# Side-chain edits in a minibinder against a TIGR01244 family phosphatase

The starting design was an 87-residue minibinder, modelled with two of its helices lying against a TIGR01244 family phosphatase from Betaproteobacteria. All binding outcomes here were computed from the interfaces of predicted structures, and nothing was measured.

Target sequence: MTIQITKLSDDFSTAPQISVEDIAEIAQLGFKAIINNRPDNEGGGDQPTSSQLKAVAEALGLTYNHIPVIPNNIQVEQVATFATAYAVAPKPVLGFCRTGNRAGSIFKLAQVGK

Starting binder: SEQERIEQALKDFRYFMQTYFNYALQMFEDGMPNPEEAAEEVARLAKEYYEGQPDDPKIRDRRKEIYLEEKAEYKRRLKEIKARLAQ

Predicted starting complex, target first:
Amino acid sequence: MTIQITKLSDDFSTAPQISVEDIAEIAQLGFKAIINNRPDNEGGGDQPTSSQLKAVAEALGLTYNHIPVIPNNIQVEQVATFATAYAVAPKPVLGFCRTGNRAGSIFKLAQVGK
Amino acid sequence: SEQERIEQALKDFRYFMQTYFNYALQMFEDGMPNPEEAAEEVARLAKEYYEGQPDDPKIRDRRKEIYLEEKAEYKRRLKEIKARLAQ
Repeated sequence: MTIQITKLSDDFSTAPQISVEDIAEIAQLGFKAIINNRPDNEGGGDQPTSSQLKAVAEALGLTYNHIPVIPNNIQVEQVATFATAYAVAPKPVLGFCRTGNRAGSIFKLAQVGK
Repeated sequence: SEQERIEQALKDFRYFMQTYFNYALQMFEDGMPNPEEAAEEVARLAKEYYEGQPDDPKIRDRRKEIYLEEKAEYKRRLKEIKARLAQ
């Protein structure tokens, strides 16, 4: 199934929850890095773990960062962590969570004052 | 059910309004060089998120109420923070 990608800037796009199988497509689309903003076990049994996604992403040459964002409470430290990870990540970067909304929100917040 | 879908969509929307407005308030706690300008930028992002929501006639009136409720709470808390900092 083709993943739904929303482009937010030249270098950053978002998607809903990705599968392990989606990562090869993500690499083929030219993404160089993945940032996962979804806590493990949020979606029950169908949600791949961060470690499963990381293993496949890195095997395909992508960088991978897990910066879990608890719903209803994006913290300043998480925004700062995201900003650092994004700054050093090879571009373009794909961020994801359950729907892509948290990943988009934290990216936009990381840009505030820049 | 449809009612559960609507309730979840409204819960998610309130979550994002609170996220944006709480972060705007944090600009005054984080030592930002221009916290008022930063907070206004974040509040603008909250408005953009609200305006970007899909048009759904079963949800849109309640979504507007939530946006206005959260914006009003933000403005109240901002006034309190500015009063405290002016002392």

Helix 1 of the binder supplied most of the contacts. At one end, Asp12 formed a salt bridge with target Arg98, Tyr15 lay against target Pro71, Asn72 and Arg102, and Phe16 against target Asn101 and Arg102. In the middle, Thr19 met target Ile74, while Tyr20 hydrogen-bonded to target Ser105 and touched target Leu109. Farther along, Tyr23 covered target Val76, Val79 and Leu109, and the binder's Gln26 and Asp30 also reached Val76.

On helix 2, Glu41 rested on target Val112, Val42 on target Leu109 and Val112, and Leu45 on target Lys108. Binder Tyr49 made a hydrogen bond to target Asn101.

Each round made one edit to the binder and compared it with the baseline, meaning the best design up to that point.

## Round 1: Glu41Ser

Glu41Ser reduced predicted binding and was dropped. The glutamate on helix 2 had rested against target Val112, and with serine the binder could no longer be placed confidently. Serine lacks both the charge and the reach of glutamate, and either loss could have mattered.

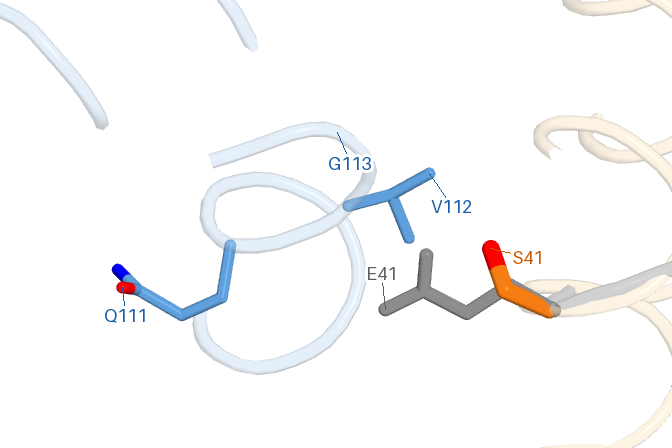
Glu41Ser overlaid on the baseline pose, with the old side chain in gray, the new one in orange and target Gln111, Val112 and Gly113 in blue. The close-ups each come from a single predicted structure, whose polar contacts are dashed; the discussion ignores those that don't recur across predictions.

## Round 2: Leu45Pro

Leu45Pro was predicted to be damaging, so leucine stayed. It had lain against target Lys108, whereas the variant had no reliable binding pose. Proline cannot donate the backbone hydrogen bond a helix needs, so it may have distorted helix 2 as well as removing a contact.

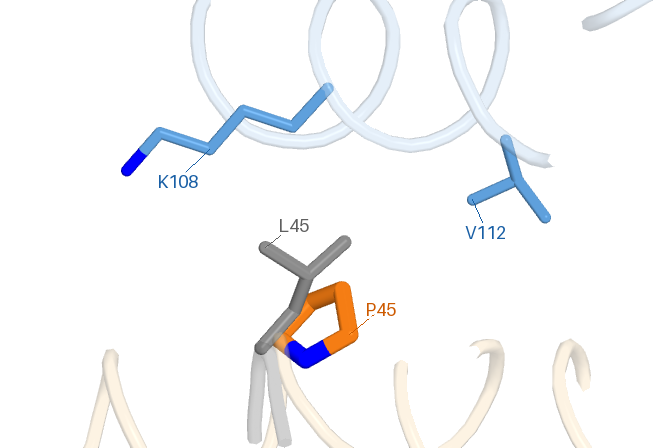
Leu45Pro superimposed on the baseline pose, beside target Lys108 and Val112.

## Round 3: Glu41Lys

Glu41Lys underperformed in silico and was set aside. Lysine has a hydrocarbon stem that could in principle replace glutamate's against target Val112, yet no convincing complex emerged. The reversed charge may have been unwelcome near target Lys114, although no salt bridge had been seen there.

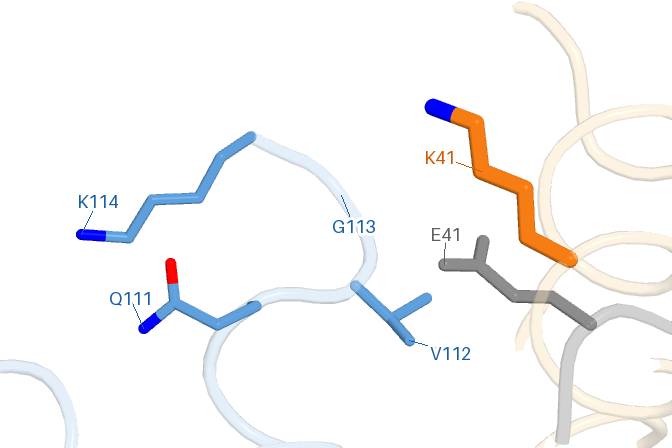
Glu41Lys with target Gln111, Val112, Gly113 and Lys114.

## Round 4: Glu41Ile

With Glu41Ile, predicted binding fell, and the baseline stood. A hydrophobic residue might seem a natural partner for target Val112, but the variant's placement was uncertain. This suggested that glutamate offered something beyond nonpolar contact with that valine.

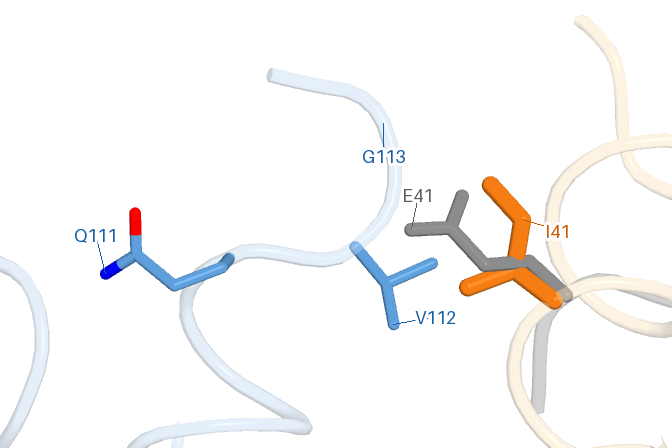
Glu41Ile laid over the baseline pose, near target Gln111, Val112 and Gly113.

## Round 5: Glu41Asp

Glu41Asp was predicted to be damaging and was not kept. Aspartate preserved the negative charge on a side chain one carbon shorter, but gave no dependable pose. Charge alone was apparently insufficient, and glutamate's reach toward target Val112, or its greater preference for helices, may also have counted.

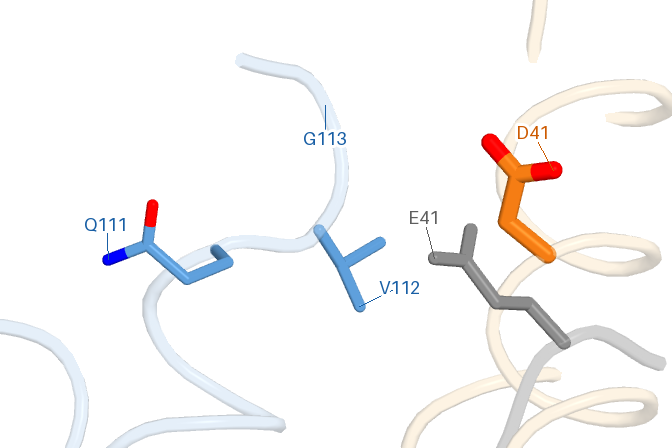
Glu41Asp alongside target Gln111, Val112 and Gly113.

## Round 6: Glu41Val

Glu41Val underperformed the baseline in silico and was discarded. The complex was too uncertain to show whether the contact with target Val112 survived. Taken together, the serine, lysine, isoleucine, aspartate and valine results suggested that this position favored length and an acidic tip in the same side chain.

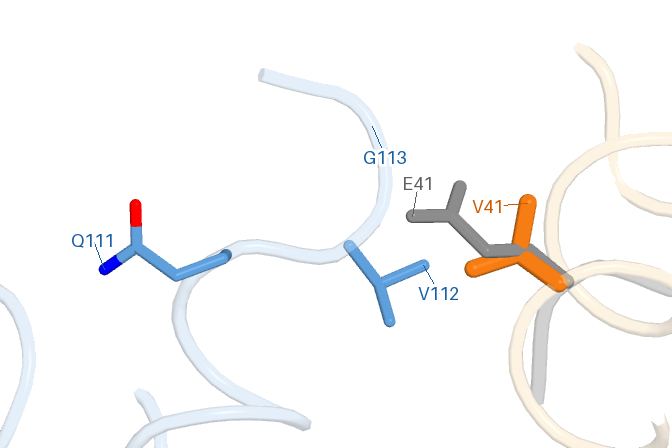
Glu41Val mapped onto the baseline pose, with target Gln111, Val112 and Gly113.

## Round 7: Val42Tyr

Predicted binding was reduced by Val42Tyr, so valine remained. It had fitted against target Leu109 and Val112, a nonpolar patch on a target helix. The variant lacked a trustworthy pose, plausibly because a large aromatic ring could not fit where the compact valine had been.

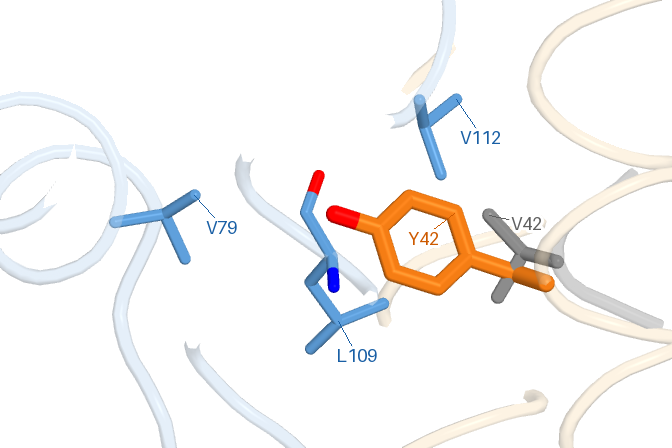
Val42Tyr overlaid on the baseline pose, facing target Val79, Leu109 and Val112.

## Round 8: Tyr23Asn

The Tyr23Asn variant underperformed in silico and went no further. From helix 1, the tyrosine had spanned target Val76, Val79 and Leu109. Small, polar asparagine is poorly suited to covering such a hydrophobic surface, which probably explains why the binder found no well-defined position.

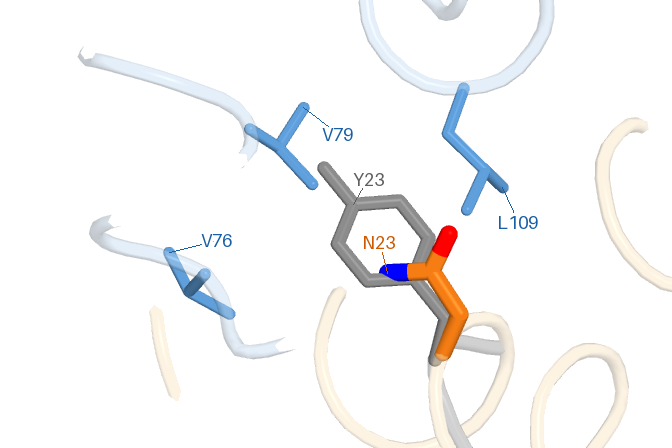
Tyr23Asn superimposed on the baseline pose, with target Val76, Val79 and Leu109.

## Round 9: Thr19Asn

Thr19Asn lowered predicted binding, leaving the baseline as it was. Threonine had touched Ile74 in a target loop, and the variant could not be docked with confidence. Asparagine is also polar, but lacks the methyl group and compact branched shape that may have suited the isoleucine.

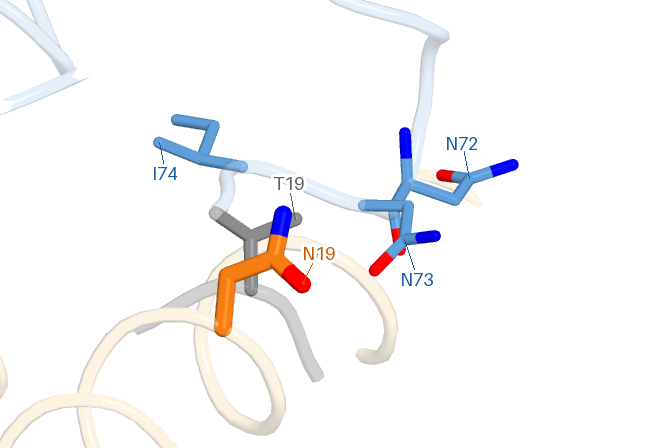
Thr19Asn next to target Asn72, Asn73 and Ile74.

## Round 10: Leu45Val

Leu45Val was predicted to be damaging, and leucine was retained. No reliable pose showed what replaced its contact with target Lys108. Valine is hydrophobic too, but it is shorter and less comfortable in a helix, so it may have shared proline's problems of reach and helix stability.

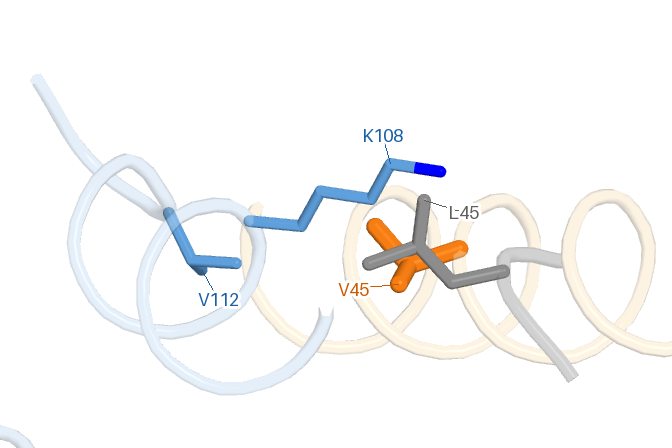
Leu45Val with target Lys108 and Val112.

## Round 11: Val42Leu

Val42Leu underperformed in silico and was not carried forward. Leucine kept the nonpolar chemistry that valine had presented to target Leu109 and Val112, yet the binding arrangement became uncertain. Alongside the tyrosine result, this pointed to a snug site with little room for a larger side chain.

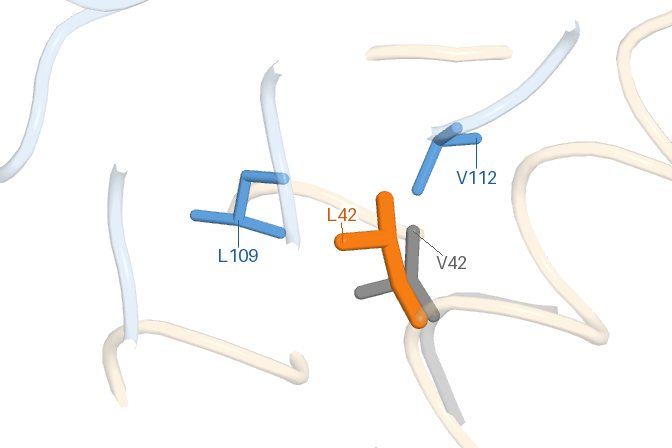
Val42Leu laid over the baseline pose, beside target Leu109 and Val112.

## Round 12: Thr19Tyr

With Thr19Tyr, predicted binding was reduced, so threonine stayed. Its contact with target Ile74 gave way to a complex that could not be modelled confidently. Both tyrosine and asparagine extend farther than threonine, and may have crowded the place where helix 1 approached the target loop.

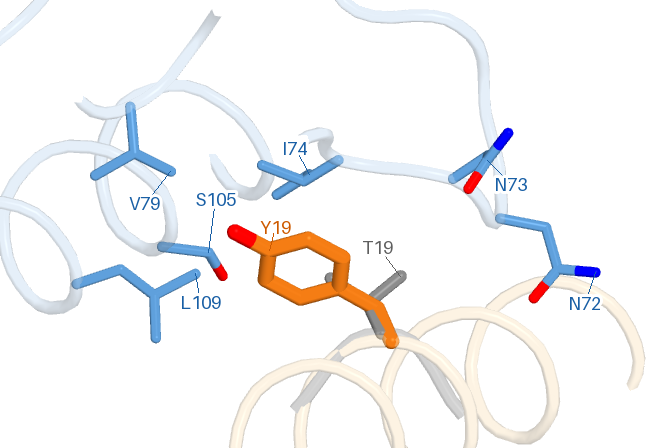
Thr19Tyr mapped onto the baseline pose, among target Asn72, Asn73, Ile74, Val79, Ser105 and Leu109.

## Round 13: Met27Leu

Met27Leu greatly improved predicted binding and became the baseline. The methionine on helix 1 had made no consistent target contact, and leucine only grazed target Val76, so direct contact hardly explained the gain.

The larger changes lay nearby. Binder Asn22 gained a hydrogen bond to the backbone of target Asn72, while binder Gln26 gained one to the backbone of target Ile74 and settled against target Gln75. Binder Phe16 lost its contact with target Arg102. Leucine is less flexible than methionine and may have steadied the binder's own packing, helping helix 1 sit along the target loop.

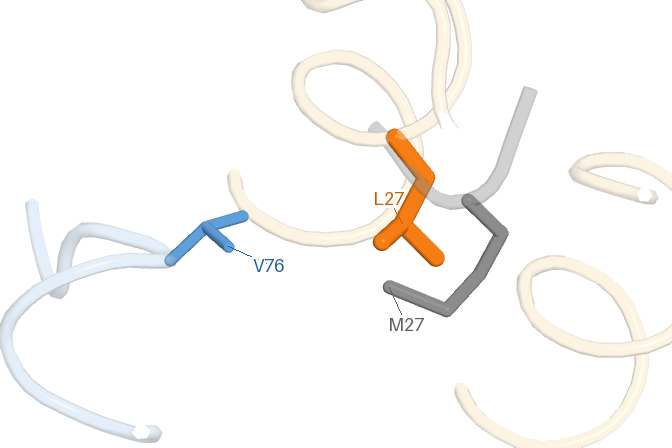
Met27Leu near target Val76.

## Round 14: Asp30Lys

Asp30Lys outperformed the baseline by a wide margin in silico and was carried forward with Met27Leu. Aspartate had only brushed target Val76 in that baseline. Lysine lay against the valine, hydrogen-bonded to target Gln75 and formed a salt bridge with target Glu77. Elsewhere, binder Phe16 regained its contact with target Arg102.

The likely explanation was that both parts of lysine found partners, with a nonpolar neighbor for the stem and polar ones for the positive tip. The edit also removed a negative charge from the vicinity of target Glu77.

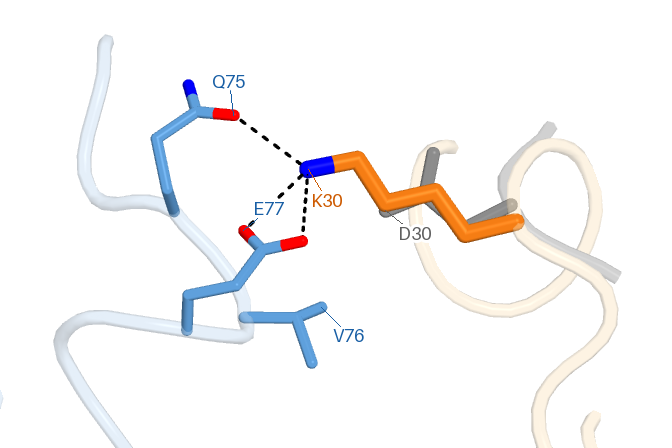
Asp30Lys with target Gln75, Val76 and Glu77.

## Round 15: Leu45Pro

Leu45Pro, now made on the baseline carrying Leu27 and Lys30, was predicted to be severely damaging and was rejected. Leucine's contact with target Lys108 disappeared, and proline made no lasting contact of its own.

The hydrogen bonds from binder Tyr20 to target Ser105 and from binder Lys30 to target Gln75 were also lost, as was the contact between binder Phe16 and target Arg102. Binder Tyr15 picked up a contact with target Asn72. Such scattered effects on helix 1 suggested that disturbing helix 2 had shifted the whole binding face.

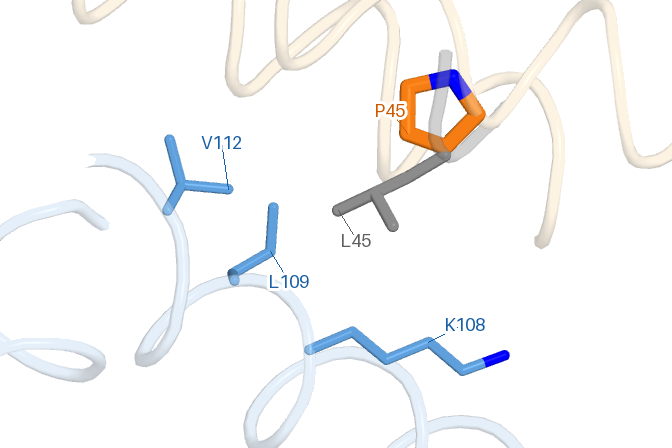
Leu45Pro opposite target Lys108, Leu109 and Val112.

## Round 16: Phe16Ser

Phe16Ser was predicted to be advantageous and joined the baseline. Phenylalanine had leaned on target Asn101 and Arg102, whereas serine only just reached Asn101. Next door, binder Tyr15 gained a contact with target Asn72.

A small polar residue may have suited these polar neighbors better than a bulky hydrophobic ring. The contacts did not settle the matter, however, since the same Tyr15 contact had also appeared with Leu45Pro.

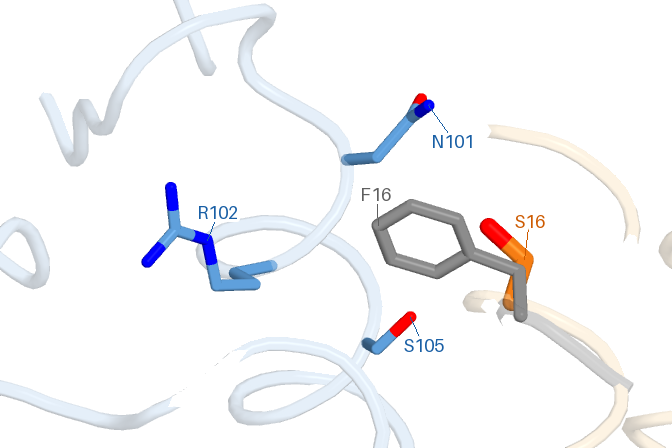
Phe16Ser beside target Asn101, Arg102 and Ser105.

## Round 17: Ala38Lys

Ala38Lys left predicted binding essentially unchanged, so alanine was kept. This helix 2 position went from skimming target Val112 to resting against it. The valine was already contacted by binder Glu41 and Val42, and the new lysine formed no salt bridge, which may be why the extra contact added little.

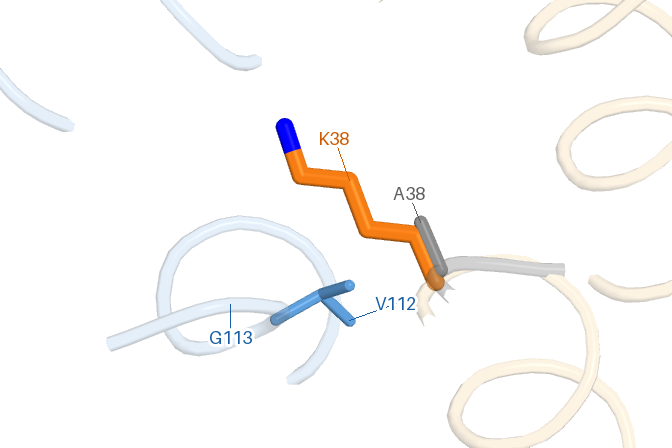
Ala38Lys with target Val112 and Gly113.

## Round 18: Leu27Ile

Leu27Ile was predicted to be tolerated, with no clear gain, and leucine stayed. Isoleucine gave up the faint contact with target Val76 at no evident cost. That supported the idea that position 27 acted indirectly, with either branched hydrophobic residue able to fill the role.

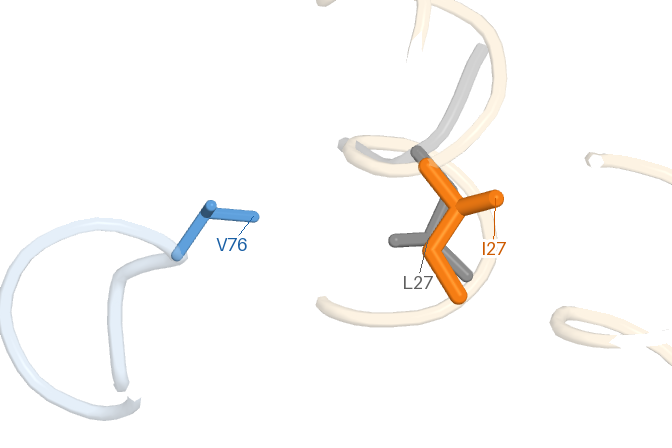
Leu27Ile near target Val76.

## Round 19: Tyr49Trp

Tyr49Trp performed about as well as the baseline in silico and was not adopted. Tyrosine's hydrogen bond to target Asn101 was replaced by tryptophan packing against the same residue. The broader ring may have roughly compensated for the missing hydroxyl.

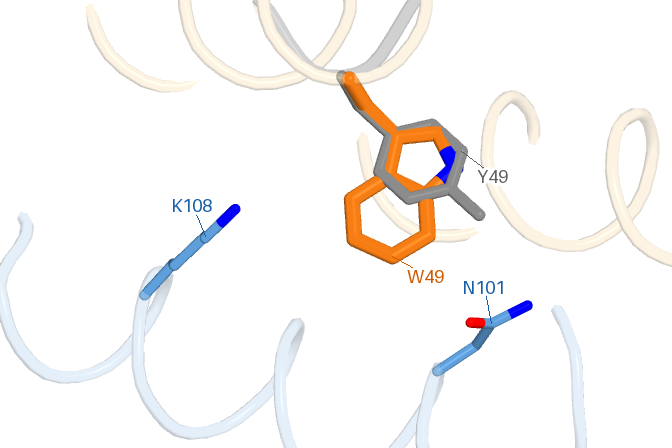
Tyr49Trp alongside target Asn101 and Lys108.

## The resulting design

The best design overall carried Met27Leu, Asp30Lys and Phe16Ser. It far outperformed the starting design in silico, and its interface was predicted with confidence.

Final binder: SEQERIEQALKDFRYSMQTYFNYALQLFEKGMPNPEEAAEEVARLAKEYYEGQPDDPKIRDRRKEIYLEEKAEYKRRLKEIKARLAQ

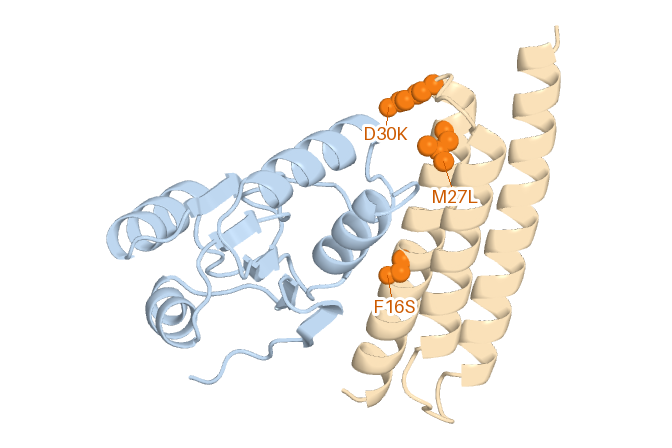
The whole final complex, with the target in pale blue, the binder in pale orange and the side chains changed by Phe16Ser, Met27Leu and Asp30Lys as orange spheres.

## What this target wants from a binder

The predictions favored a hydrophobic center over target Val76, Val79, Leu109 and Val112. On the binder, that meant a broad aromatic Tyr23 and a compact Val42, flanked by the long, acidic Glu41 and by Leu45 against target Lys108. In the final model, Glu41 also hydrogen-bonded to the backbone of target Gly113, a possible reason for its preferred length and chemistry.

Along the target loop, the favored design offered polar side chains. Binder Gln18 hydrogen-bonded to target Asn72, the binder's small Thr19 and its Asn22 bonded to that residue's backbone, and binder Gln26 bonded to the backbone of target Ile74 and Val76. The largest predicted gains came from a branched hydrophobic residue at binder position 27 and a lysine at position 30, within reach of target Glu77. Serine was preferred to phenylalanine at position 16.

Binder position 38 accepted alanine or lysine, and position 49 tyrosine or tryptophan. Binder Asp12 and Tyr20 kept their links to target Arg98 and Ser105, but were never varied, so their importance remained untested.

The predictions argued against proline or valine at binder position 45, longer side chains at 19 and 42, a small polar residue at 23, an acid at 30, and every replacement tried for Glu41. Most of those comparisons were made on the starting design and gave uncertain poses, so they showed more clearly what to avoid than why.